The target was a regulatory protein from unclassified Caudoviricetes.

Target sequence: MPKLAVKRDTDYRLTVMIRGEMAAQEISIEKAAEYAGMARSTLYDLLKSPTSYFPQTLRLMRKLSIPVEEMRAAISYPW

Starting nanobody (VHH), numbered sequentially rather than by an antibody scheme: QVQLQESGGGLVQAGGSLKLSCTASGLTSSIHIMGWFRQIARKKREFVASISLVYGFTNYLDSVKGRFIISRDDAKNTLYLQMNSLKPEDTAVYYCAALLRVEDPGGFSFKRYWGQGTQVTVSS

Backbone model:
């Protein structure tokens, strides 16, 4: 199950990063949904699996000022 | 449990500079992000700057970007805010904050700890 383990690990890392910055900057779920360009209810699904909503996840991470390099590192396959 | 103590506030003329410090003690190895907030009199506290201790990147309120620089000395568990080109509208109580990531069986959460605050007054 290496493919599923990689996706699960990547999703966890992205979720920690996103929720951490939301907490640090006091960005509400409503504002984060606005940043991602999606409804509030769908944002909860994004936070469960950011890799399943990649365009919206990228938009949200950009609005949270998370560097592209950190996102690339989170999605890189472990060696 | 983390305790935060700020210092370095004071009175300064517009255009001047101040450097704030915040020393963390307690369970400091669990800190995920540190940052600064400010409370302008009779207004809601607002985010100013943050630094990820895990990833190293920084974030700033748009109105302070280019003027304020957040940094950290890991060996001293100390967070800094260098404030340059200060304006009267920067007058506020500045609070240090730390976000600890707490893991539990259902996942994780973030717990925030605050310092006592330090007054910065910028006269025109």
């Amino acid at each position: 199950m290496p493919k599923l383990a990689v996706k699960r690990d990547t999703d966890y890392r992205l979720t920690v990063m996103i929720r951490g910055e939301m907490a640090a900057q006091e960005i509400s779920i409503e504002k984060a949904a606005e940043y991602a360009g999606m409804a509030r209810s769908t944002l909860y699904d994004l936070l469960k699996s950011p890799t399943s909503y990649f365009p919206q996840t990228l938009r949200l991470m950009r609005k949270l000022s998370i560097p592209v390099e950190e996102m690339r590192a989170a999605i890189s396959y472990p060696w | 449990q983390v305790q935060l103590q700020e210092s370095g506030g004071g009175l300064v003329q517009a255009g001047g500079s101040l450097k704030l410090s915040c020393t963390a003690s307690g369970l400091t190895s669990s800190i995920h992000i540190m940052g600064w907030f400010r409370q302008i009199a009779r207004k809601k506290r607002e985010f100013v700057a943050s630094i990820s201790l895990v990833y190293g990147f920084t974030n700033y309120l748009d109105s302070v970007k280019g003027r304020f620089i957040i940094s950290r000395d890991d060996a001293k568990n100390t967070l800094y805010l260098q404030m340059n080109s200060l304006k009267p509208e920067d007058t506020a109580v500045y609070y240090c904050a730390a976000l600890l990531r707490v893991e539990d069986p259902g996942g994780f959460s973030f717990k925030r700890y605050w310092g006592q605050g330090t007054q910065v007054t910028v006269s025109s």

All structures and effects on binding were computational predictions, not measurements.

## Variant 1: Y55R/R101N

In the binder's CDR2, Y55 lay against target M17 and E70, while R101 in CDR3 hydrogen-bonded to target Y12 and touched V16. With Y55R/R101N, predicted affinity fell, and the starting design remained the running best. The complex could not be modelled reliably. Losing a ring beside methionine or shortening the side chain that reached Y12 could each have contributed.

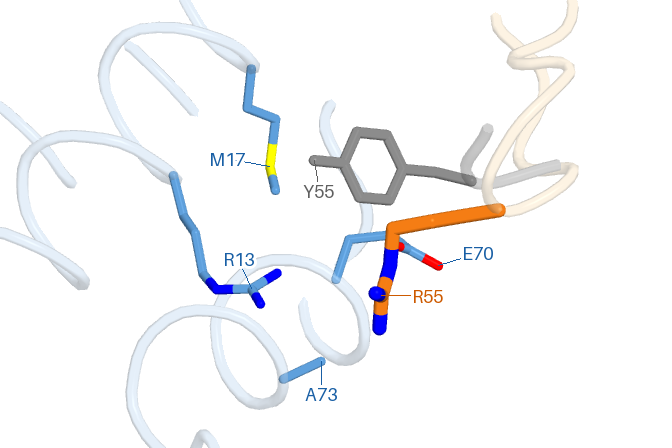
Y55R near target R13, M17 and E70, with the old side chain gray, the new one orange and target residues blue, as in all close-ups. Throughout, dashed lines are the polar contacts of just the one model drawn; only those that persist from model to model count as bonds in the text.

## Variant 2: R101K/F110L

Both mutations lay in CDR3, where R101 contacted target Y12 and V16, and F110 covered target R19, G20 and A23. The pair was predicted to make the binder bind far worse and was dropped. No dependable binding geometry emerged. Although charge and hydrophobicity were conserved, both replacements lack the flat groups that may have suited this helical face.

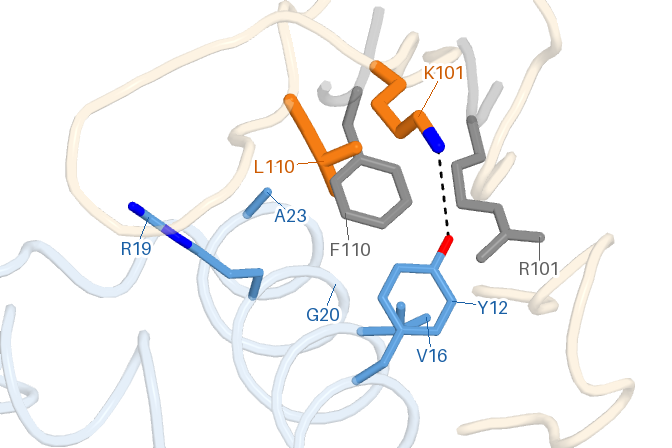
R101K/F110L with target Y12, V16, R19, G20 and A23.

## Variant 3: S52F

S52 in CDR2 only grazed target E21. Once S52F was introduced, the predicted interaction weakened greatly, and serine was retained. The binder's placement was uncertain, but a bulky, nonpolar ring plausibly crowded the helix around the glutamate.

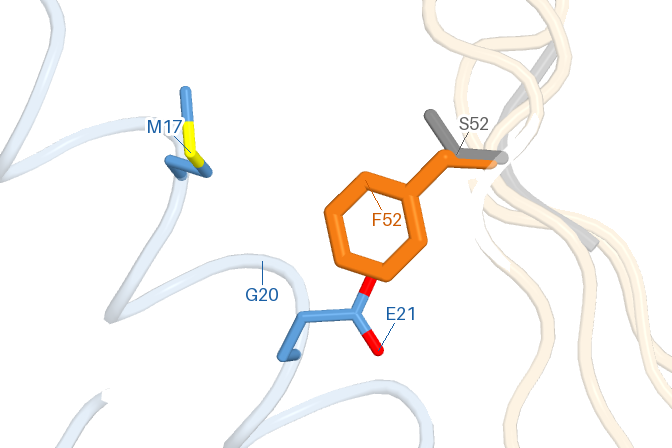
S52F laid onto the earlier design's pose, beside target M17, G20 and E21.

## Variant 4: N59L/F108S

N59 in CDR2 hydrogen-bonded to target E21 and S65 and touched Q25; F108 in CDR3 rested on target Y12, T15, V16 and R19. With N59L/F108S, predicted affinity dropped steeply, leaving the running best unchanged. No trustworthy complex was obtained. Leucine among polar neighbours and the removal of a broad aromatic contact were both possible causes.

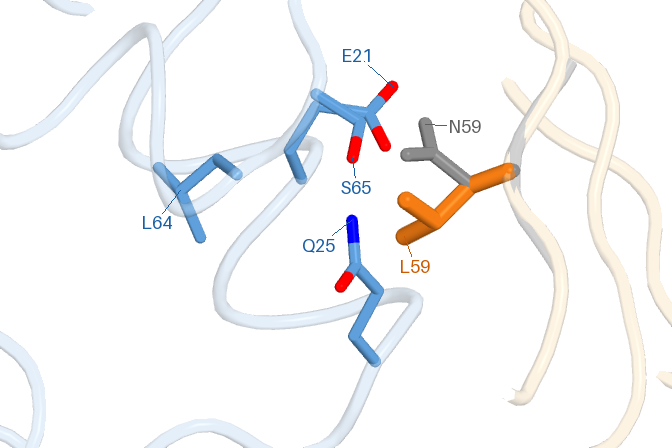
N59L laid onto the earlier design's pose, near target E21, Q25, L64 and S65.

## Variant 5: S52N/N59Y

These mutations replaced the CDR2 residues flanking target E21: S52, which brushed it, and N59, which hydrogen-bonded to it and to target S65. Together they made the binder bind far worse in the prediction, and neither was kept. The new contacts could not be established. Both side chains grew, suggesting limited room, although their effects were not separated.

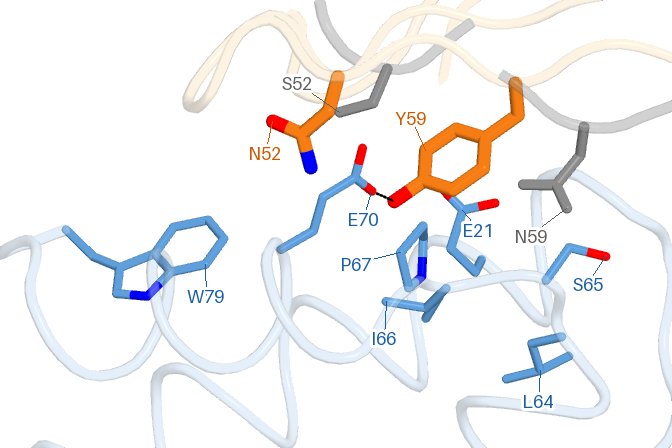
S52N/N59Y with target E21, L64, S65, I66, P67 and E70.

## Variant 6: N59T

Here N59 alone was changed, replacing the amide that hydrogen-bonded to target E21 and S65 and touched Q25. Once N59T was introduced, the modelled interaction strengthened, and this variant became the running best. T59 simply packed against target S65, without the earlier hydrogen bonds. The contacts did not explain the gain, though a compact, β-branched residue may have suited the binder's strand or fitted more easily beside the target loop.

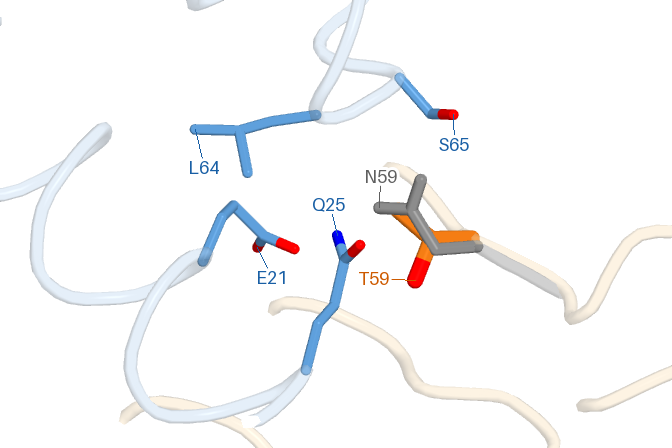
N59T with target E21, Q25, L64 and S65.

## Variant 7: F57V

In the running best, F57 of CDR2 lay among target M17, E21, I66, P67 and E70. With F57V, predicted affinity fell sharply, so phenylalanine stayed. The variant could not be placed with confidence. Valine was probably too short to fill the space between the target's helices and the loop carrying I66 and P67.

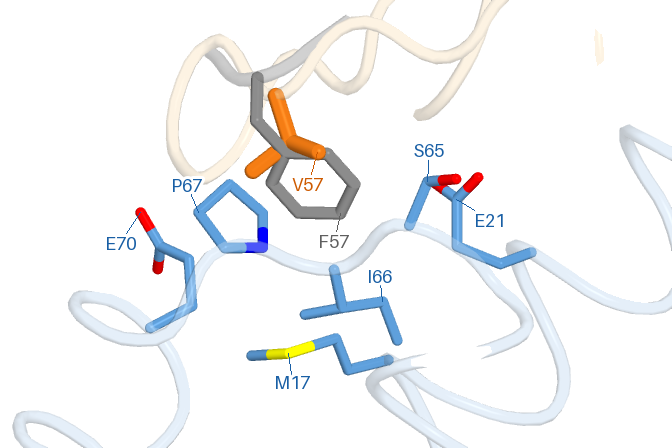
F57V laid onto the earlier design's pose, near target M17, E21, I66, P67 and E70.

## Variant 8: I33F

I33 in CDR1 sat against target G20, E21 and A24. I33F was predicted to make the binder bind far worse and was discarded. The ring touched the same residues, and binder T59 gained a hydrogen bond to target E21, but binder F110 lost contact with target R19. Extra bulk over the glycine and alanine may have prevented the helix from seating closely against CDR3.

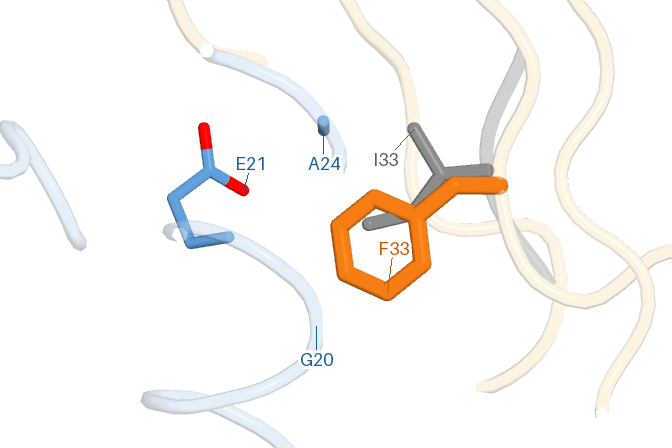
I33F facing target G20, E21 and A24.

## Variant 9: S50T/Y55F

Within CDR2, S50 made only marginal contact with target E21 and A24, and Y55 leaned on target M17. Once S50T/Y55F was introduced, the predicted interaction strengthened, and both mutations joined N59T in the running best.

T50 hydrogen-bonded to target E21, and F55 spread across target R13, V16 and M17. Binder T59 gained a hydrogen bond to target Q25 and binder R112 one to the backbone of target A24, while framework F47 lost contact with A24. Without its hydroxyl, the ring may have settled better on a largely nonpolar patch, but this comparison could not divide the credit.

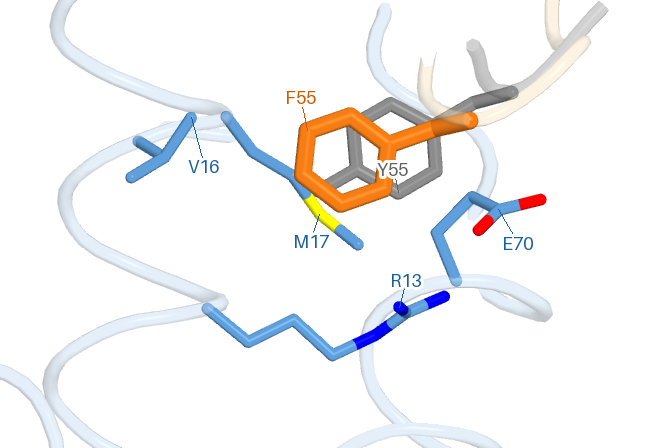
Y55F with target R13, V16, M17 and E70.

## Variant 10: T59P/L99R

Binder T59 hydrogen-bonded to target Q25 and touched S65, while L99 in CDR3 covered target A23 and A24. With T59P/L99R, computed affinity fell a long way, and the running best stood. The binding mode was unresolved. Proline could have distorted the strand, and arginine could have buried a charge against the alanines.

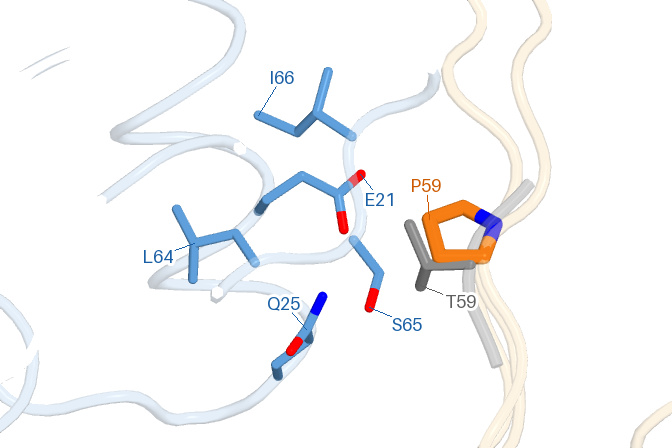
T59P near target E21, Q25, L64, S65 and I66.

## Variant 11: F55Y/T59N

This variant restored the starting residues in place of F55, which covered target R13, V16 and M17, and T59, which met target Q25 and S65. The double reversion was predicted to make the binder bind far worse and was not adopted. It yielded no reliable pose. Because T50 was still present, that threonine evidently could not sustain the modelled interface without at least one of the other changes.

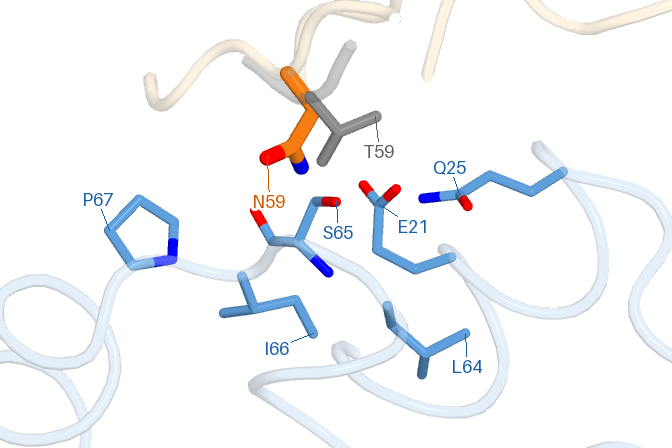
T59N near target E21, Q25, L64, S65, I66 and P67.

## Variant 12: I33T/R112I

Binder I33 touched target G20 and A24. R112 in CDR3 hydrogen-bonded to the backbone of target A23 and A24 and formed a salt bridge with E26. Once I33T/R112I was introduced, the modelled interaction weakened severely, and both mutations were dropped. The binder adopted a different pose, with T33 grazing target V16 and I112 against target A24. Isoleucine can supply neither charge nor side-chain hydrogen bonds, so a lost anchor at the helix end was plausible, though I33T may have contributed.

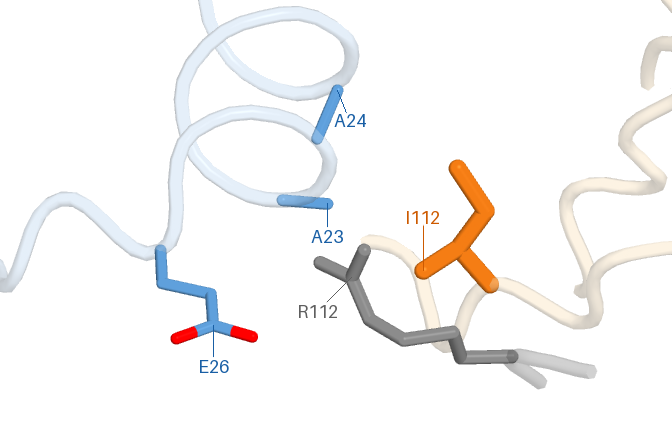
R112I with target A23, A24 and E26.

## Variant 13: I33S/D104T

Binder I33 again started against target G20 and A24, whereas D104 in CDR3 had no persistent target contact. With I33S/D104T, predicted affinity rose, and the pair was carried into the running best.

S33 only skimmed target A24, and T104 likewise made no lasting contact. Binder H32 now reached target G20, and binder T50 packed on target A24, although the hydrogen bonds from T50 to target E21 and from binder R112 to A24 disappeared. A smaller residue at 33 may have let its neighbours approach the helix, but an indirect effect of D104T could not be excluded.

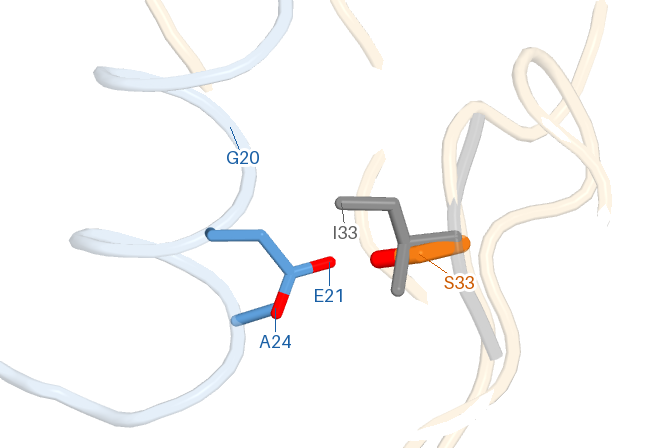
I33S facing target G20, E21 and A24.

## Variant 14: H32Y/F57R

H32 in CDR1 touched target G20, and binder F57 contacted target M17, E21, I66, P67 and E70. H32Y/F57R made the binder bind far worse according to the prediction and was set aside. Y32 added a hydrogen bond to target E21, and R57 formed salt bridges with E21 and E70. However, R57 missed M17, and binder F55 left target R13, V16 and M17 for E70. The new polar contacts apparently did not compensate for the lost hydrophobic packing.

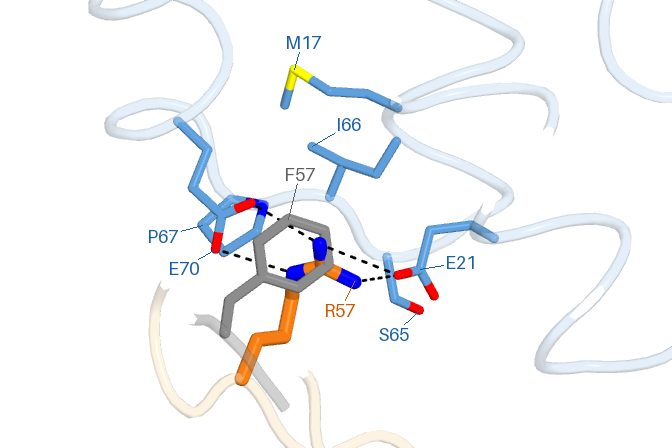
F57R among target M17, E21, I66, P67 and E70.

## Variant 15: R101Y/R112K

In CDR3, R101 hydrogen-bonded to target Y12, while R112 bonded to the backbone of target A23 and paired with E26. Once R101Y/R112K was introduced, the predicted interaction weakened, so both arginines were retained. Y101 kept the Y12 hydrogen bond and touched target L4 and V16; K112 kept the salt bridge and bonded to the backbone of target A23 and A24. Binder L27, I31 and M34 met the target's N-terminus, while binder T50 lost A24. These largely preserved or added contacts offered no clear explanation for the decline.

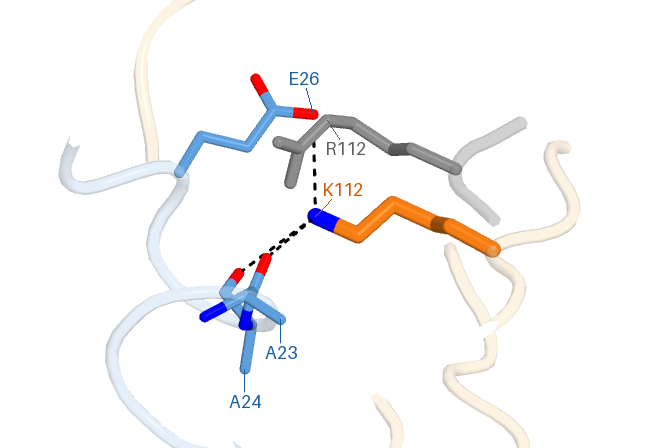
R112K with target A23, A24 and E26.

## Variant 16: F55Y

This mutation added only a hydroxyl to binder F55, which lay on target R13, V16 and M17. With F55Y, predicted affinity fell markedly, and phenylalanine was kept. No convincing complex was modelled. The hydroxyl may have been hard to accommodate on this patch, supporting a contribution from Y55F in variant 9, although tyrosine had been tolerated in the starting design.

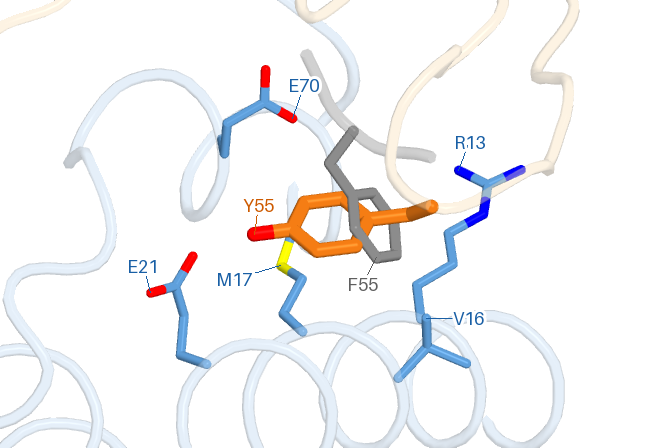
F55Y near target R13, V16, M17, E21 and E70.

## Overall design

The best design was variant 13, carrying I33S/S50T/Y55F/N59T/D104T. It had a confidently modelled interface and was predicted to bind far better than the starting nanobody.

Final sequence: QVQLQESGGGLVQAGGSLKLSCTASGLTSSIHSMGWFRQIARKKREFVATISLVFGFTTYLDSVKGRFIISRDDAKNTLYLQMNSLKPEDTAVYYCAALLRVETPGGFSFKRYWGQGTQVTVSS

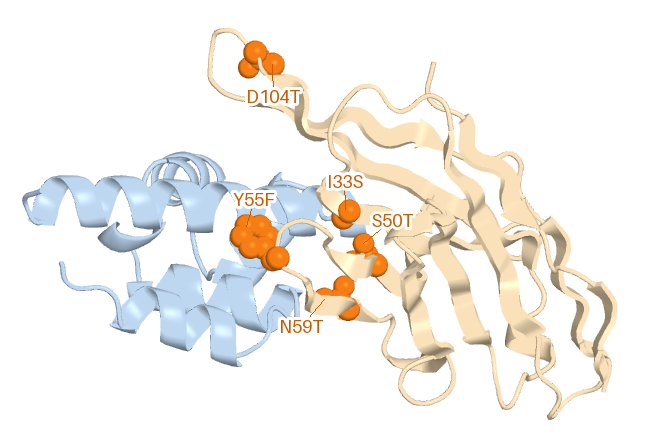
The final complex, with the target pale blue, the binder pale orange and side chains differing from the start as orange spheres.

## What the predictions favored

The predictions favored aromatic and nonpolar cover along the target helix from Y12 to A24. Binder F55 covered target R13, V16 and M17, and binder F57 spanned target M17, I66 and P67; single mutations supported phenylalanine over tyrosine at 55 and over valine at 57. In CDR3, F108, F110 and L99 continued this cover, with R101 hydrogen-bonding to target Y12, although these positions were changed only in pairs.

Facing target G20, E21, A24 and Q25, compact binder residues were preferred: serine at 33 and 52 and threonine at 50 and 59, with H32 resting on G20. Among the adopted residues in this group, only T59 was shown to help on its own. Target E26 was met by salt bridges from binder R112 and framework R45 and by packing from framework F37 and W114, suggesting a need for positive charge there.

The predictions argued against bulky rings at binder positions 33 and 52, a hydroxyl on the ring at 55, and trading hydrophobic packing for salt bridges around 57. Additional hydrogen bonds were not by themselves a sign of better predicted binding.